# Mutating a minibinder against an S33 serine aminopeptidase domain

A single tryptophan lies among the hydrophobic side chains of this site, on the target's last helix. The target is a serine aminopeptidase S33 domain-containing protein from a Spirochaetales bacterium, and the binder has 75 residues. Nothing here is assayed: every structure and every effect on binding is a model's prediction.

Target: MGTGSSQGLLGKVGKLIARSHVSKHGSKHPDALLDKMSFGSYNKKIPNAQTPFDWLSRDKEQVADYIEDPLCGFVCTSKFFEDLLDGIEMANNRVLARKLPVDLPLLIISGTEDPVGGYGKGVRKVYELYRDCNISDITLTLIPEARHELLQETNRQSTKEYLYNWMKQRL

Starting binder: QRERRLKALIAIGPSAASILLILANAKYFPEPYRDRFKKLFRGDEDKDDFFELFDDIAKEARRSGMPPIIPIPEN

Each round mutates the incumbent, the best design so far. Mutated residues belong to the binder, and the partners they touch to the target.

## The first strand and third helix

Round 1 is Arg5Trp + Ala58Leu. Arg5 has no steady partner, while Ala58, on the third helix, rests on Leu151. Carrying these, the binder is predicted to bind far worse than the starting design. No reliable pose emerges. Leucine may crowd Leu151, though tryptophan could also be responsible.

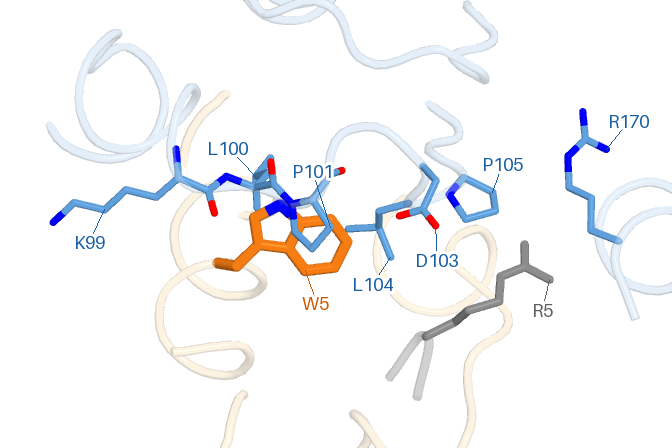
Arg5Trp, overlaid on the earlier pose near Leu104 and Pro105, with the old side chain gray, the new orange and target residues blue. Here and below, any dashes link polar atoms that lie close in one sampled model; the text goes by what most predictions agree on, which may be fewer bonds.

Round 2 is Ala8Met + Ser15Ile + Phe54Asp. Ala8 grazes Leu104, Ser15 grazes Val116, and Phe54 covers Lys160, Leu163, Tyr164 and Met167. The predicted verdict on binding is strongly unfavorable. Again the binder has no convincing placement, perhaps because aspartate puts charge against a largely hydrophobic patch.

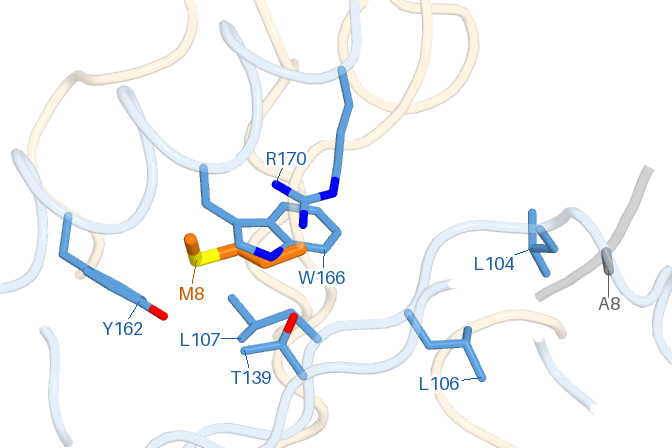
Ala8Met, overlaid on the earlier pose near Leu104 and Trp166.

## Around the first helix

Round 3 is Gly13Asn + Ser18Trp + Phe54Met. Loop residue Gly13 skims Ala91, Ser18 hydrogen-bonds to the His148 backbone, and Phe54 covers its patch. This variant is expected to bind more strongly and becomes the incumbent. The pose shifts: Trp18 packs against His148, Asn13 brushes Ile109 and Ser110, and Met54 keeps only Lys160. Binder Phe50 picks up Leu163. Tryptophan's broad ring may help, but no mutation is isolated.

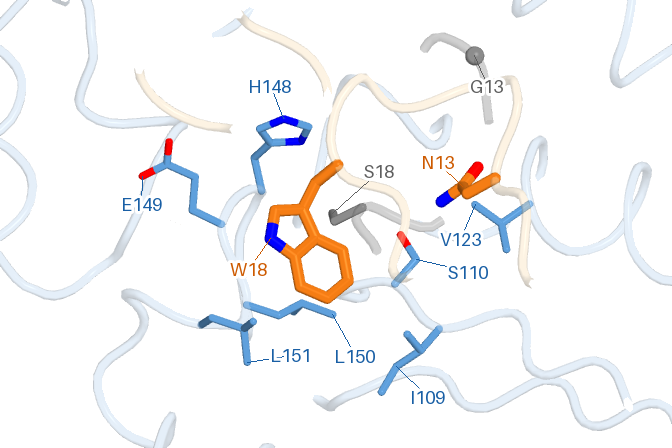
Ser18Trp and Gly13Asn near Ile109 and His148.

Round 4 is Arg4Ser + Lys7Arg + Ala16Pro. Arg4 is free, Lys7 grazes Leu104, and Ala16 skims Asp114, Val116 and Gly117. Introduce these and predicted binding improves, so all three carry forward. Ser4 stays free, Arg7 hydrogen-bonds to the Arg170 and Leu171 backbones, and Pro16 meets Gly122. In the shifted pose, binder Leu9 pairs backbones with target Pro105 and Leu107. This strand pairing plausibly anchors the binder.

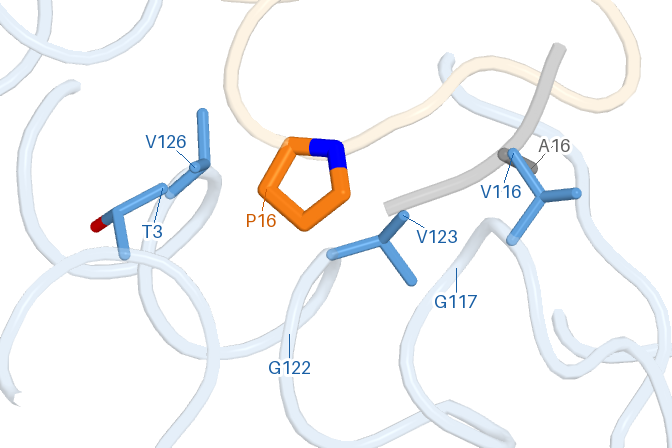
Ala16Pro near Val116 and Gly122, with the old binder overlaid on the new pose.

Round 5 is Ile10Val + Ala17Gly + Asp46Thr. Ile10, in the first strand, contacts Leu107, Leu163 and Trp166; Ala17 rests on Ile88; Asp46 is free. With these, the binder is modelled to bind worse than the incumbent. None of the new residues holds a steady contact, suggesting that the shortened side chains leave hydrophobic surface uncovered.

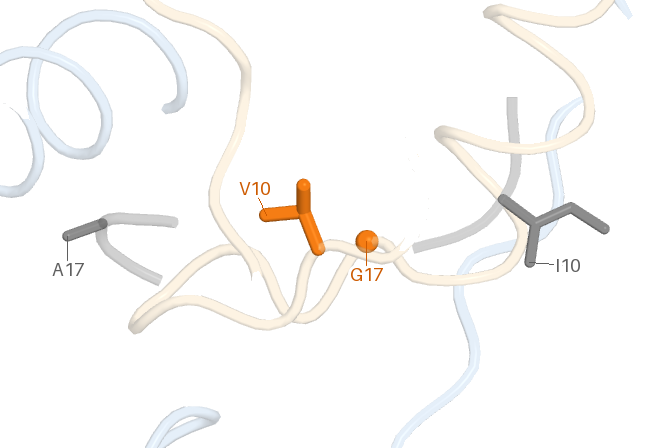
Ile10Val and Ala17Gly, with the old binder overlaid on the new pose and no target residue close enough to draw.

## The loop after the strand

Round 6 is Asn13Tyr + Leu23Val + Arg62Met. Asn13 now pairs backbones with Ile109 and hydrogen-bonds to the His148 and Leu150 backbones. Leu23 contacts Leu100, Leu106 and Tyr130, and Arg62 bonds to the Gln62 backbone and salt-bridges Glu149. The computed verdict is strongly unfavorable. The pose moves: Tyr13 merely grazes Ala91, Val23 keeps only Leu106, and Met62 packs without polar bonds. Any of these losses could matter.

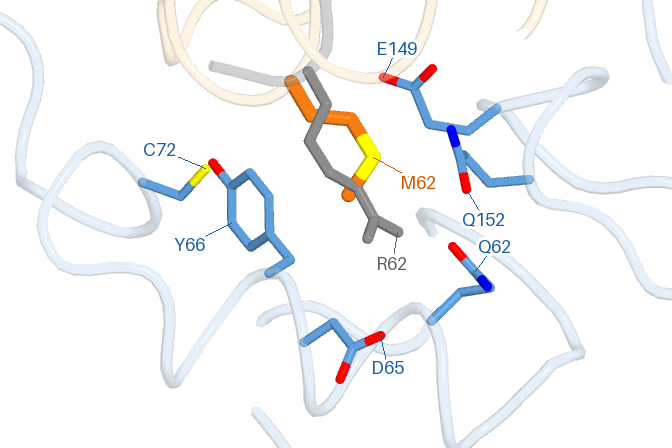
Arg62Met near target Gln62, Tyr66 and Glu149.

Round 7 is Asn13Phe + Leu20Met + Ile72Glu. Asn13 holds its hydrogen bonds, Leu20 contacts Ala91, Val126 and Tyr130, and Ile72, in the second strand, touches Met167. The variant is expected to bind much more weakly. It docks differently, with Met20 on Leu163 and both Phe13 and Glu72 disengaged. A second failure with an aromatic at binder position 13 suggests that rings fit poorly there.

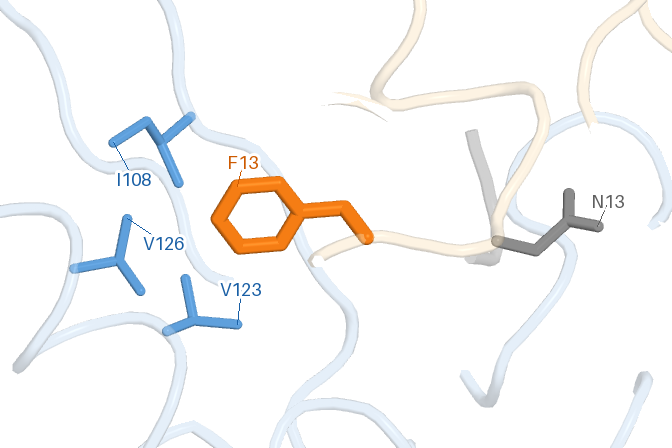
Asn13Phe near Ile108 and Val123, with the old binder overlaid on the new pose.

## The helical faces

Round 8 is Ala17Gly + Phe41Leu + Phe50Val. Ala17 touches Ile88; Phe41, on the second helix, touches Met167 and Leu171; Phe50 spans Leu163, Tyr164 and Met167. Make these mutations and predicted binding declines. Gly17 disengages, Leu41 keeps only Leu171, and Val50 only Tyr164. Binder Met54 gains Leu163 and Tyr164, apparently without making up for the missing rings.

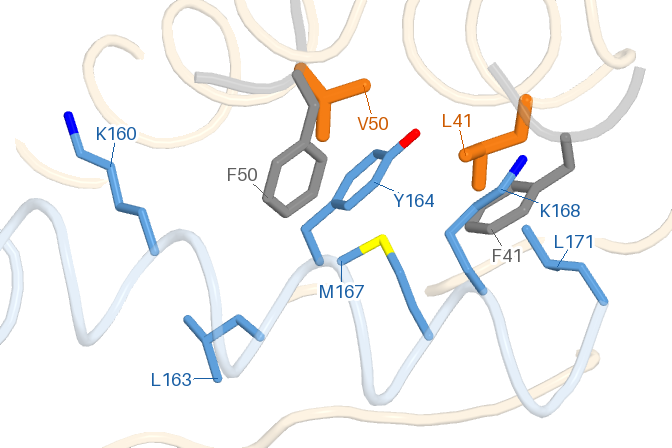
Phe50Val and Phe41Leu near Tyr164, Met167 and Leu171.

Round 9 is Asn13Ser + Leu20Asp + Arg62Lys. Asn13 bonds to target backbone, Leu20 lies against Val126 and Tyr130, and Arg62 pairs with Glu149. Carrying these, the binder is predicted to bind worse. Ser13 loses the Leu150 bond. Asp20 bonds to the Asn93 backbone but leaves Val126, and Lys62 loses the salt bridge despite its charge. Arginine's reach and forked tip may matter.

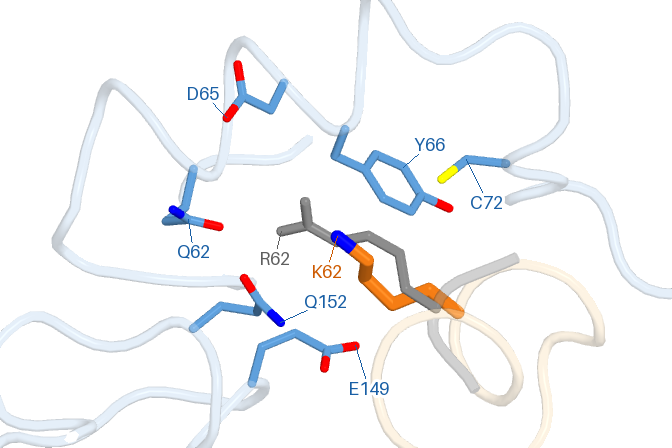
Arg62Lys near Tyr66, Cys72 and Glu149.

Round 10 is Ala24Met + Phe50Tyr + Gly65Glu. Ala24 and Gly65 are free, and Phe50 spans Leu163, Tyr164 and Met167. The predicted verdict is neutral, so the incumbent stays. Met24 brushes Leu100, Glu65 touches Phe80, and Tyr50 keeps Tyr164 and Met167. Retaining a ring probably preserves most of the packing.

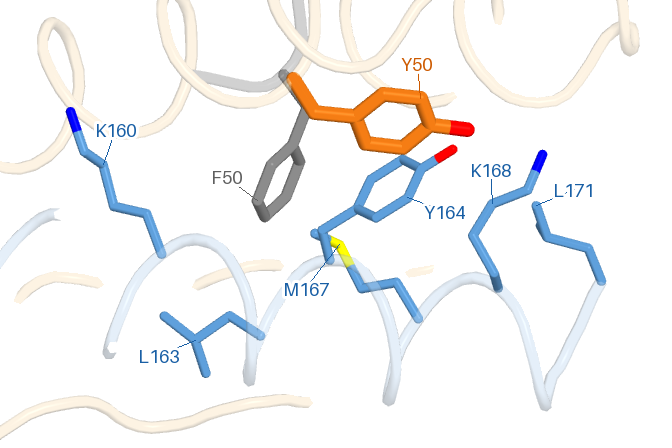
Phe50Tyr near Leu163, Tyr164 and Met167.

Round 11 is Arg7Tyr + Ala58Val. Arg7 bonds to the Arg170 and Leu171 backbones, while Ala58 rests on Leu151 and hydrogen-bonds through its backbone to Gln152. This variant is expected to show far weaker binding. No dependable pose results. As in round 1, enlarging Ala58 may cause crowding, though neither round tests it alone.

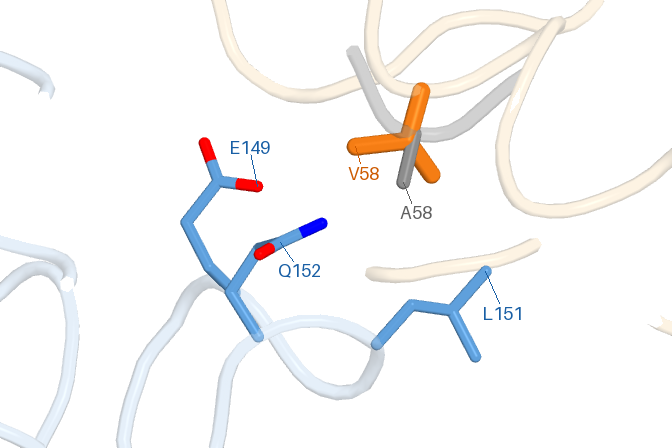
Ala58Val near Leu151 and Gln152.

Round 12 is Ala17Gly + Phe50Leu + Met54Ile. Ala17 touches Ile88, Phe50 spans its patch, and Met54 lies on Lys160. Introduce these and computed binding falls sharply. Gly17 only grazes the target, Leu50 loses Leu163, and Ile54 adds Leu151. Binder Ile19, Leu20 and Leu23 also shed contacts, so the cost may come from a loosened first helix.

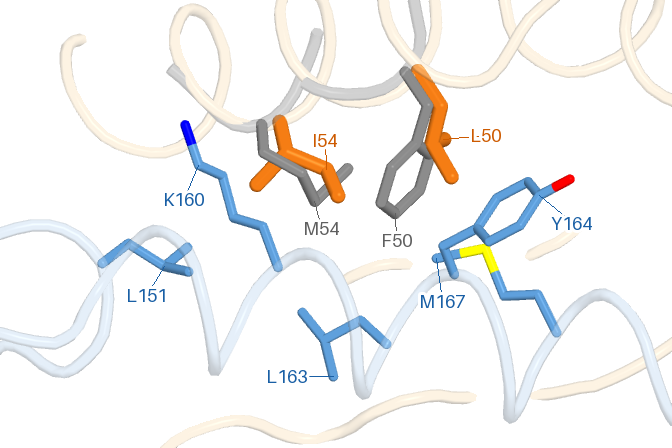
Phe50Leu and Met54Ile near Leu151, Lys160 and Tyr164.

## The strand and its flanks

Round 13 is Arg7Lys + Ala17Gly. Arg7 bonds to the target's C-terminal backbone, and Ala17 touches Ile88. With this pair, the binder is modelled to bind worse. Lys7 still lies on Leu171 but loses the hydrogen bonds, and Gly17 barely reaches Ile88. Lysine's simpler tip and glycine's helix-loosening flexibility could both contribute.

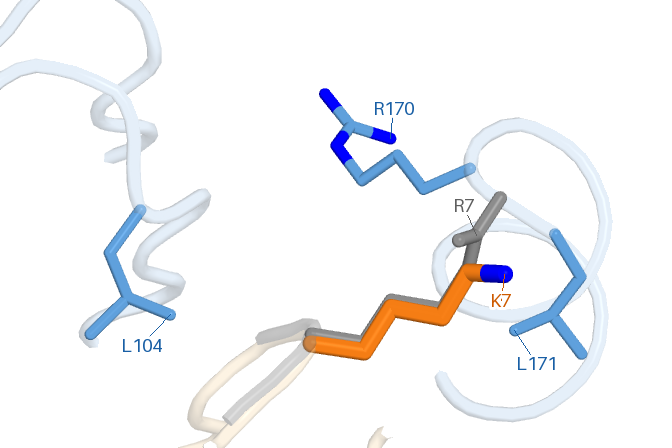
Arg7Lys near Arg170 and Leu171.

Round 14 is Asn13Gly + Pro16Ala + Met54Phe, all reversions. Asn13 bonds to Ile109, His148 and Leu150, Pro16 touches Gly122, and Met54 touches Lys160. The predicted verdict is unfavorable. Gly13 keeps only the Ile109 pairing, Ala16 moves to Val126, and Phe54 regains its broad patch. That added packing apparently cannot offset the changes around the loop.

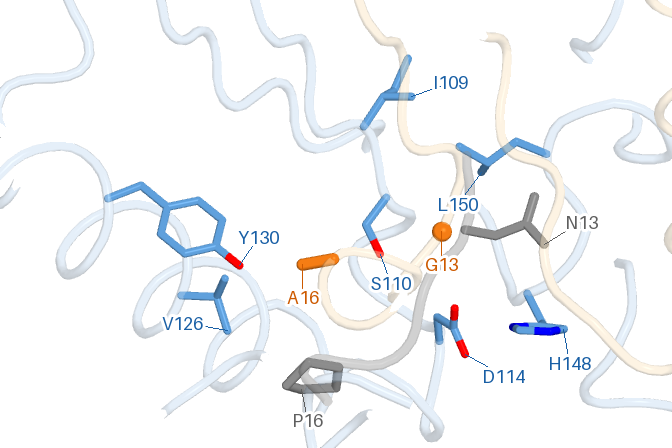
Asn13Gly and Pro16Ala near Ile109, Val126 and His148.

Round 15 is Ala11Ile + Asp49Glu. Ala11 pairs backbones with Leu107 and Ile109, and Asp49 is free. The variant is expected to bind more strongly and becomes the incumbent. Ile11 keeps the pairing and Glu49 stays free. Binder Asp46 gains a hydrogen bond to Tyr164 and a salt bridge to Lys168, while Arg7 and Asn13 lose their bonds to Arg170 and His148, respectively. The mutated residues' contacts do not explain the gain, though isoleucine's preference for strands might.

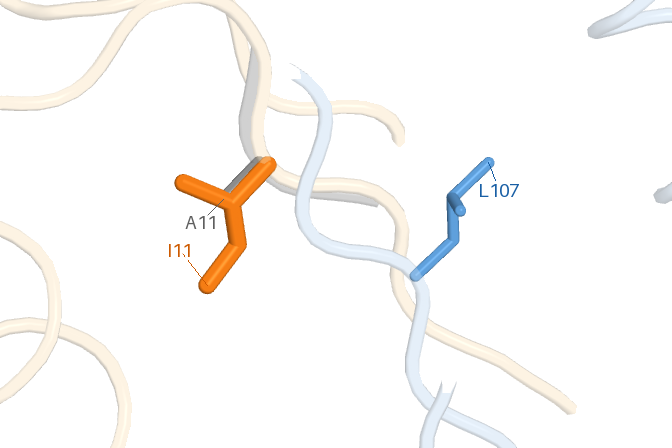
Ala11Ile beside Leu107.

Round 16 is Glu3Leu + Ala17Gly. Glu3 is free, and Ala17 rests on Ile88. Introduce these and predicted binding shows no real shift, leaving the incumbent in place. Leu3 packs against Pro101 and Leu104, while Gly17 only brushes Ile88. Either the new packing offsets the glycine, or glycine costs little by itself.

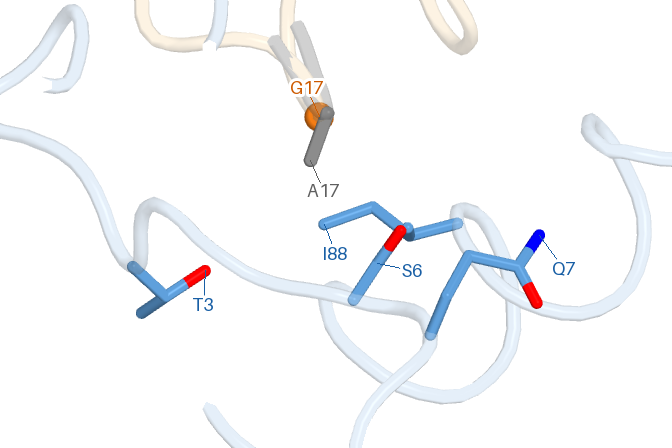
Ala17Gly near Gln7 and Ile88.

## What the target wants

The best design comes from round 15, with a confidently modelled interface and far better predicted binding than the start. It carries Arg4Ser + Lys7Arg + Ala11Ile + Gly13Asn + Ala16Pro + Ser18Trp + Asp49Glu + Phe54Met.

Final binder: QRESRLRALIIINPSPAWILLILANAKYFPEPYRDRFKKLFRGDEDKDEFFELMDDIAKEARRSGMPPIIPIPEN

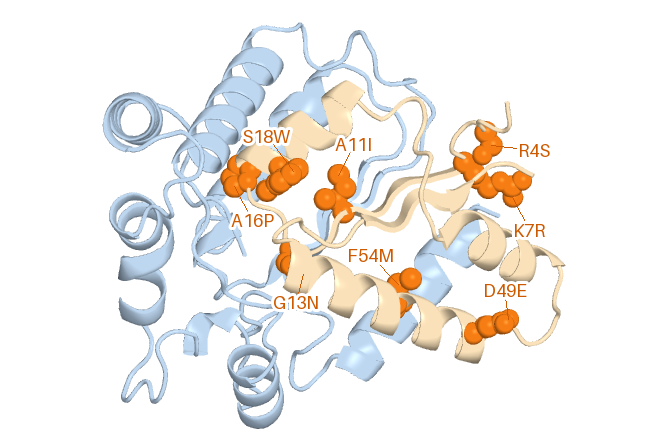
The final complex, with the target pale blue, the binder pale orange and side chains that differ from the start as orange spheres.

The predictions favor a binder strand paired with target Pro105, Leu107 and Ile109, presenting isoleucine at binder position 10 to Trp166. Arg7 precedes it, and a compact, hydrogen-bonding Asn13 follows. On the binder's first helix, they favor Pro16, Trp18, and leucines at 20 and 23 against target Tyr130. On its third, they favor an aromatic at 50 over target Tyr164 and Met167, flexible methionine at 54, alanine at 58 against Leu151, and arginine at 62 reaching Glu149.

They disfavor rings at binder position 13, bulk at 58, acids at 20, 54 or 72, and trimming the hydrophobic side chains that meet the target. Because every round combines mutations, each of these preferences remains an inference.